Tuning a minibinder against a nuclear transport factor 2 family protein

A tyrosine on a loop of the target sat beside a patch of aromatic and greasy side chains, with a helix rich in charged and polar residues nearby. This was the site for a 65-residue minibinder against a nuclear transport factor 2 family protein from Gammaproteobacteria. Every structure here was modelled, and every gain, loss or tie in binding was a computed estimate rather than a measurement.

Target sequence: MNDSKKLEHFLHVQVEHWNKGDKEGFLGCYRDIAENGLDIEYVGYPKADPWVTLNAMWDQEREKIRIDILAAIVSGNEAACHHRNNRTTGEPATHTIELYKFENGHLSARYFIGR

Starting binder: SQLEEDKKELRLAEQQLRMMLIFLIIFSGGGDKPDLSKMTPKQRRKYRELIRKIRRLRRRVRRNQ

Modelled complex:
């Protein structure tokens, strides 16, 4: 039973790949953990295909954002993270609260984006 | 079938456009509407290519229904 270890590993490694600019590593983290499915929601906005969503986020925002993990708490098959999204363009940082559920190879992510 | 593949590709392309616009609201503009002037030259090229792709797919789907 290593779902919490897999989830904890995923939470940190995905940010490492994001900050390094490694798109294949970033997408690979999601592929590796979500063997049986992936759902991604930006709360307050319509859902789209998760891989369309991840590719669009990378292609549009990766160069503009460096992520600091301010908190990552894993409890069983669920996690909550607080990210500070530092803007390389000089704009004020934005903040994300991420909620994850991981069960039977299925990862669900809900992102709350603050201004 | 080719029609069903085109419909799927159209649906995914429309979702891609929607996510691009949502991210302009969330990460780049700060307002409640996307600000297209905040696109980089690379992003603007991708946006134009996507619009052309969607138009092409819409015509093909319409023609083959």
């Amino acid at each position: 039973m290593n779902d919490s270890k897999k989830l904890e590993h995923f939470l940190h490694v995905q940010v490492e790949h994001w900050n390094k600019g490694d798109k294949e590593g970033f997408l690979g983290c999601y592929r590796d953990i979500a063997e049986n499915g992936l759902d991604i929601e930006y709360v307050g906005y319509p859902k789209a295909d998760p891989w369309v969503t991840l590719n669009a986020m990378w292609d549009q925002e990766r160069e503009k954002i460096r992520i600091d993990i301010l908190a990552a708490i894993v409890s069983g098959n669920e996690a909550a993270c607080h990210h500070r999204n530092n803007r390389t363009t000089g704009e004020p940082a934005t903040h994300t609260i991420e909620l994850y559920k991981f069960e039977n190879g299925h990862l669900s992510a809900r992102y709350f984006i603050g201004r | 079938s080719q029609l069903e593949e085109d419909k799927k590709e159209l649906r995914l392309a429309e979702q891609q456009l929607r996510m691009m616009l949502i991210f302009l609201i969330i990460f780049s503009g700060g307002g409640d509407k996307p600000d297209l002037s905040k696109m980089t030259p690379k992003q603007r090229r991708k946006y134009r290519e996507l619009i052309r792709k969607i138009r092409r797919l819409r015509r093909r789907v319409r023609r083959n229904q």

The binder's first helix laid M19, I22, F23, I26 and F27 across a surface that included the target's Y42, M57, I113 and that loop tyrosine, Y45. Its second helix approached the target's D59 and Q60. Each variant added one mutation to the reference, meaning the best design so far.

1. Q15→N shortened a glutamine in the binder's first helix that lay against the target's A48 and hydrogen-bonded to the backbone of D49. With this mutation, predicted binding fell sharply. The model could no longer place the binder with confidence. Asparagine keeps the amide but is one carbon shorter, so it may have been unable to reach that backbone.

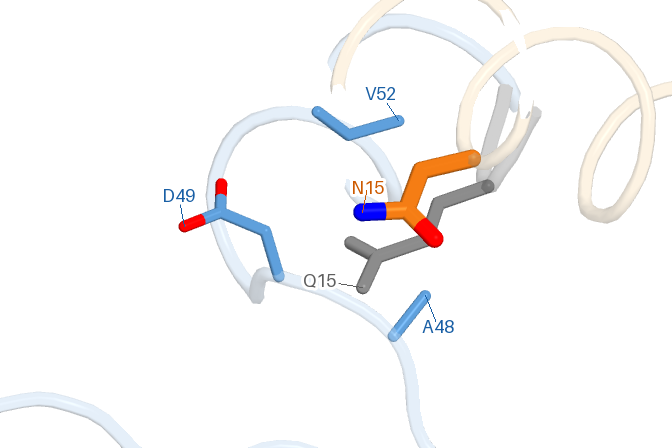
Q15→N near the target's A48, D49 and V52, with the old side chain in gray, the new one in orange and target residues in blue. Only one of the repeated predictions is pictured each time, with dashes for its possible hydrogen bonds; the discussion ignores those that don't recur across predictions.

2. L24→I swapped a first-helix leucine that only grazed the target's Q60. Computed affinity held level with the reference. Isoleucine grazed Q60 too, and the binder's F23 picked up a contact with it. Position 24 seemed too peripheral for the branching of its side chain to matter.

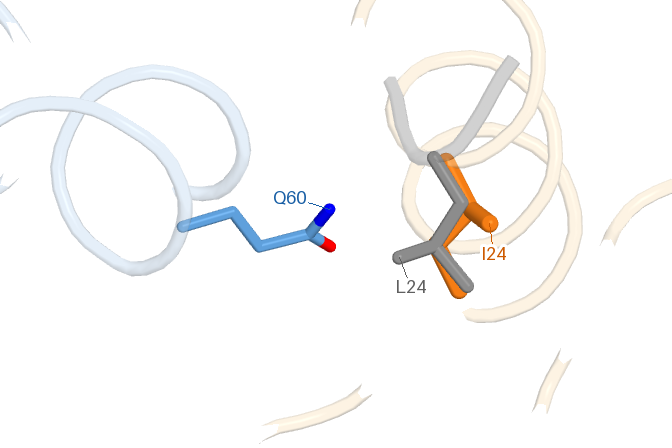
L24→I beside the target's Q60.

3. K42→Q removed a positive charge from the binder's second helix, where the lysine had no lasting contact with the target. This variant was predicted to grip more loosely than the reference. Glutamine found no steady partner either, so the contacts did not explain the drop.

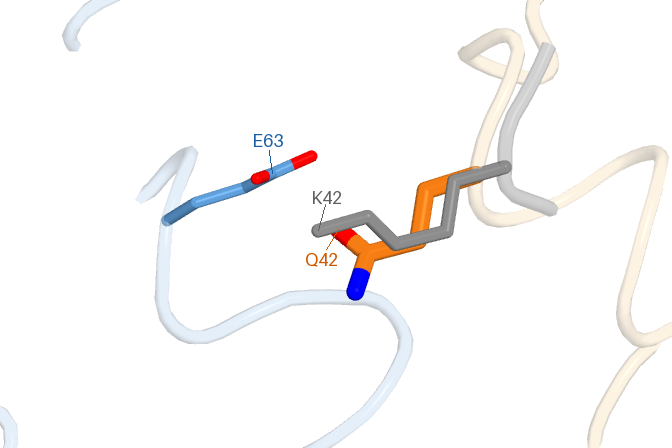
K42→Q with the target's E63.

4. K42→R gave the same unpartnered binder lysine a larger head group while keeping its charge. Modelled binding went down. Arginine did form a salt bridge with the target's E63, but an exposed ion pair competes with water and may be worth little. Why lysine outperformed both replacements remained unclear.

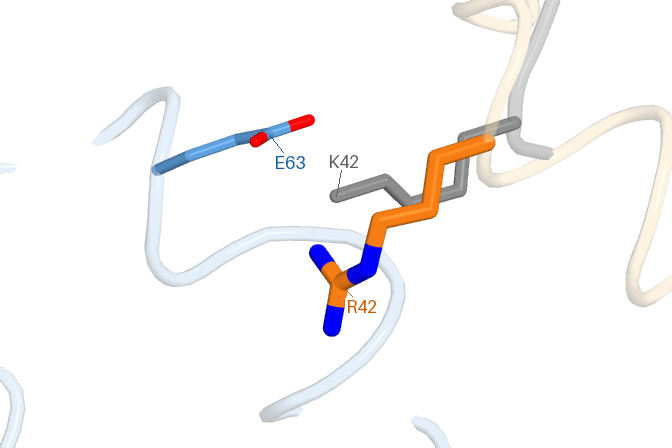
K42→R with the target's E63.

5. Q16→K put a charge on the first helix, where glutamine had just brushed the target's V52. Predicted affinity stayed close to that of the reference. Lysine rested against the target's V52 and A56 and formed a salt bridge with D59, while the binder's F23 reached Q60. The cost of pinning down a flexible side chain may have offset these additions.

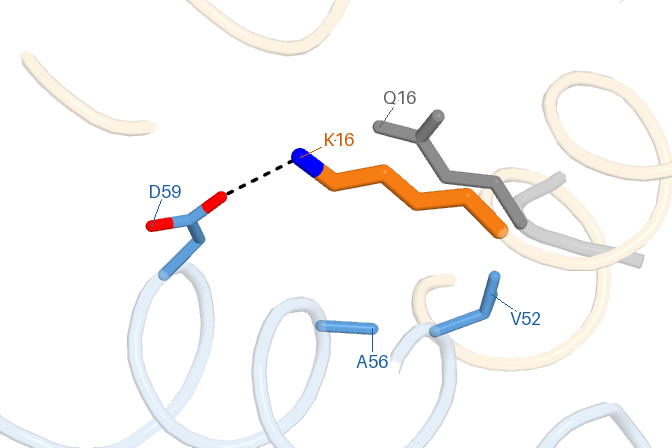
Q16→K among the target's V52, A56 and D59.

6. K38→D reversed the charge of a binder loop residue that had no regular contact with the target. The expected grip was about as tight as before. Aspartate also stayed clear of the target, which probably explained the indifference to charge.

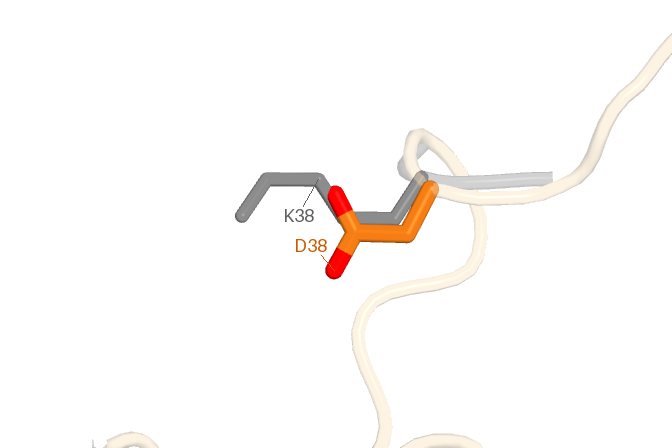
K38→D, with no target residue close enough to be drawn.

7. Q43→Y placed a ring on the second helix, where glutamine had hydrogen-bonded to the backbone of the target's Q60. Predicted binding dropped. Tyrosine leaned on the target's D59 and Q60 but lost the hydrogen bond. The binder's F23 and L24 gained contact with Q60 and its K38 backbone bonded to the target's K64, while its L12 let go of V52. A bulky ring may have suited this polar edge poorly and shifted the binder.

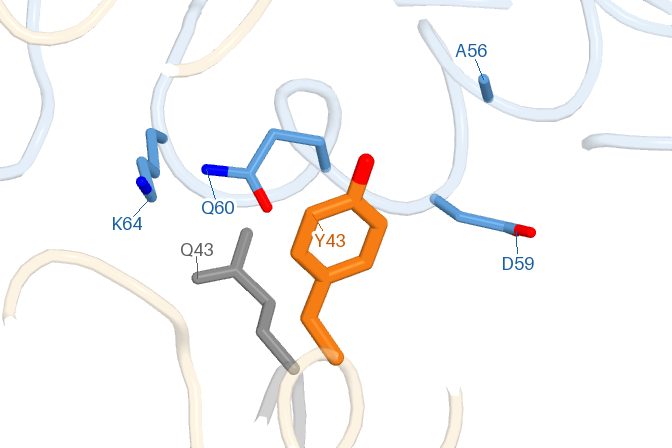
Q43→Y near the target's A56, D59, Q60 and K64.

8. I26→F enlarged a first-helix residue that sat against the target's Y45 and I113. Computed affinity decreased relative to the reference. The ring kept both partners and added the target's Y42 and Y111, while the binder's F23 met E61 and its K38 paired with E91. Further along the helix, however, the binder's L12 lost D49 and V52. The larger side chain may have levered that end away from the target.

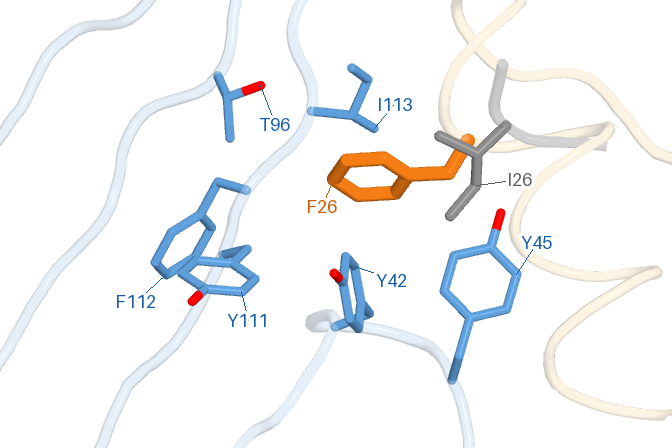
I26→F among the target's Y42, Y45, T96, Y111, F112 and I113.

9. F23→L removed a ring from the middle of the binder's contact face, where it touched the target's Y42, A56 and M57. The modelled grip roughly matched that of the reference. Leucine kept those partners and added Q60. The binder's Q16 settled onto V52, its M19 traded A48 for A56, and its L12 lost D49. This spot apparently accepted hydrophobic bulk with or without a ring.

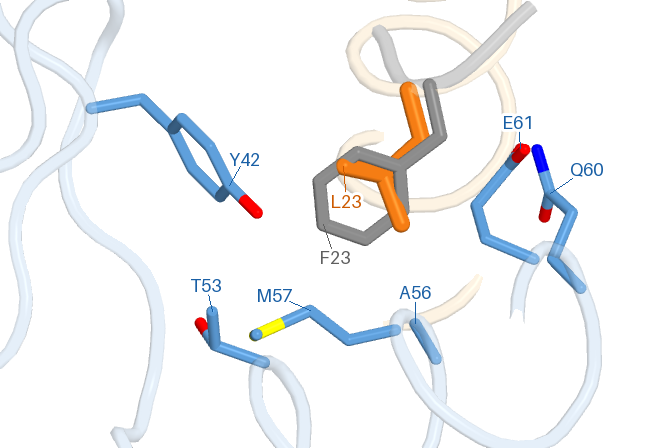
F23→L among the target's Y42, T53, A56, M57, Q60 and E61.

10. S28→G removed a side chain that had no steady target contact, in the loop just after the binder's first helix. Predicted binding went up, and this variant became the reference. Glycine made no steady contact either, so the contacts offered no explanation. It can adopt backbone angles that strain other residues, and perhaps it eased the turn out of the helix.

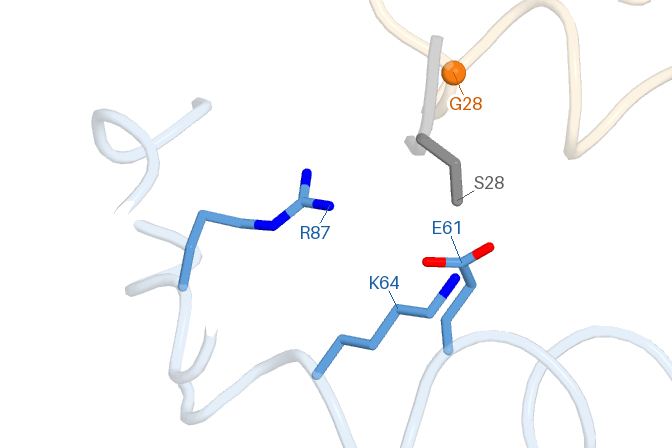
S28→G near the target's E61, K64 and R87.

11. L24→F, made with G28 now in place, put a ring where the binder's leucine had skimmed the target's Q60. Computed affinity was essentially maintained. Phenylalanine rested more fully on Q60, but the binder's M20 lost its packing against that residue. One contact seemed simply to have replaced another.

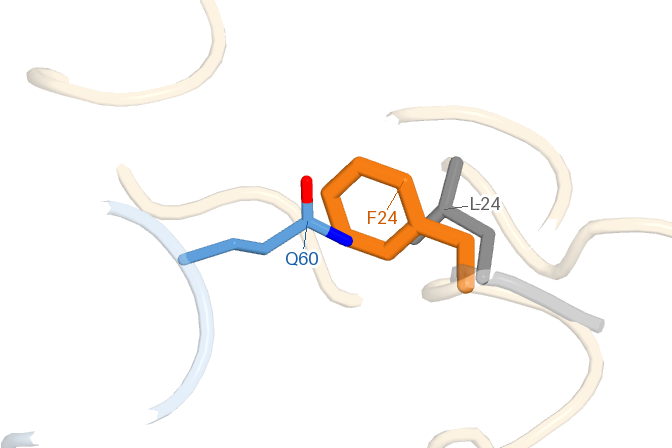
L24→F beside the target's Q60.

12. Q15→M offered a nonpolar side chain of similar length for the binder glutamine that touched the target's A48 and bonded to the D49 backbone. The variant was predicted to hold far more loosely than the reference. No reliable binding arrangement emerged. Methionine has the reach but no amide, which suggested that length alone was not enough.

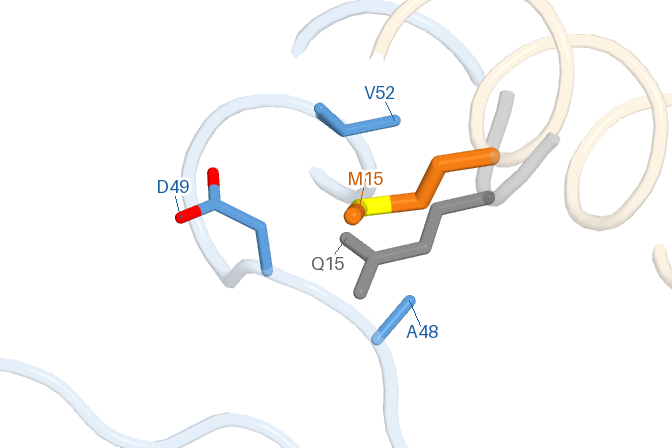
Q15→M near the target's A48, D49 and V52.

13. Q15→K tried a long, charged side chain in that same spot against the target's A48 and D49. Modelled binding fell steeply. The binder's placement was again uncertain, even though lysine might in principle have paired with D49. Taken with asparagine and methionine, this implied that the position needed both glutamine's length and its amide.

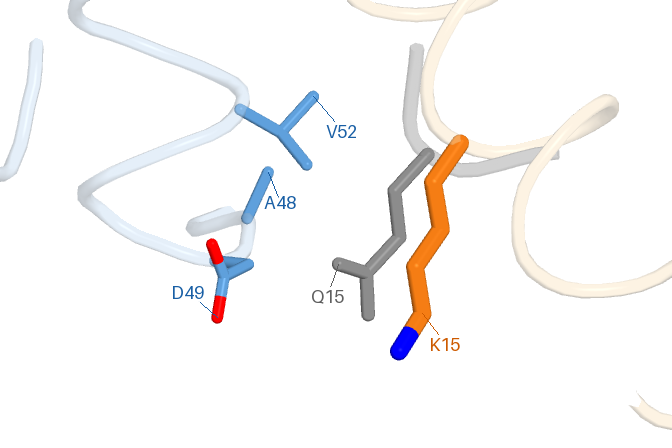
Q15→K near the target's A48, D49 and V52.

14. I26→L reshaped a binder residue that, in the current reference, touched the target's Y42, Y45 and I113. Predicted affinity increased, and L26 was carried forward with G28. Leucine kept the same partners, and the backbone of the binder's I25 gained a hydrogen bond to the target's R115. Leucine favors helices more than isoleucine does, and it may have seated this turn better without the bulk of phenylalanine.

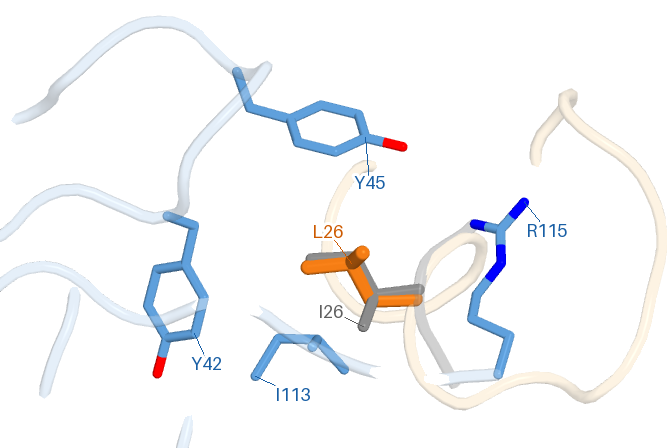
I26→L among the target's Y42, Y45, I113 and R115.

15. L24→N made the binder position at the fringe of the target's Q60 small and polar. The expected grip was about the same as that of the reference. Asparagine made only glancing contact with Q60. Like isoleucine and phenylalanine before it, it suggested that little depended on this side chain.

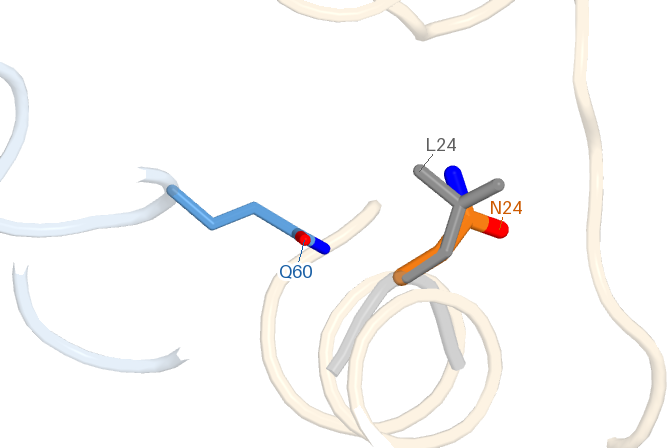
L24→N beside the target's Q60.

16. Q43→D put a short acid on the second helix, replacing the glutamine that bonded to the backbone of the target's Q60. Computed binding rose, making this the new reference. Aspartate gave up that bond for a salt bridge with the target's K64, and the binder's M19 gained contact with Y42. Unlike tyrosine, it supplied a compact, complementary charge, which probably suited this polar edge.

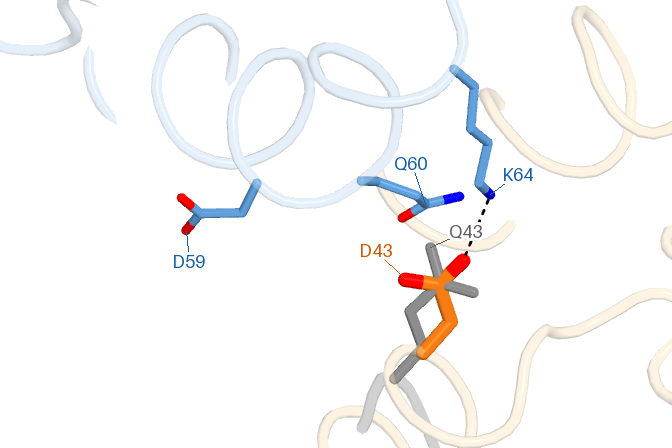
Q43→D near the target's D59, Q60 and K64.

The best design overall combined S28→G, I26→L and Q43→D. It was predicted to bind far better than the starting binder, with a confidently modelled interface.

Final binder: SQLEEDKKELRLAEQQLRMMLIFLILFGGGGDKPDLSKMTPKDRRKYRELIRKIRRLRRRVRRNQ

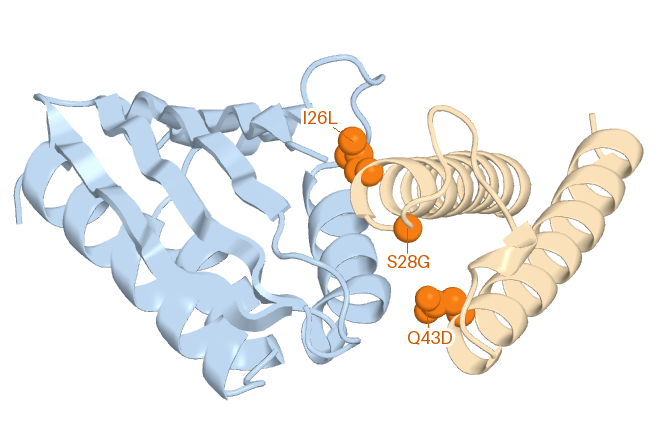
The final complex, with the target in pale blue, the binder in pale orange and the side chains that differ from the start as orange spheres.

The predictions favored a hydrophobic helix face held between polar contacts. The binder's M19, I22, F23, I25, L26 and F27 covered the target surface around Y42, Y45, M57, I65 and I113, although only positions 23 and 26 of these were varied. Position 23 accepted phenylalanine or leucine, while position 26 did best with leucine and worst with phenylalanine. At one end of this face, the models strongly favored glutamine at binder position 15, bonded to the target's D49 backbone. At the other, they preferred glycine at loop position 28.

On the binder's second helix, the predictions favored aspartate at 43, opposite the target's K64, and lysine at 42, which paired with E63 in the final model. The binder's untested K46 paired with D59. Positions 16, 24 and 38 tolerated the mutations tried. The changes to avoid, by these estimates, were replacing Q15 or K42 and putting a bulky ring at 26 or 43, even when the new side chain added contacts.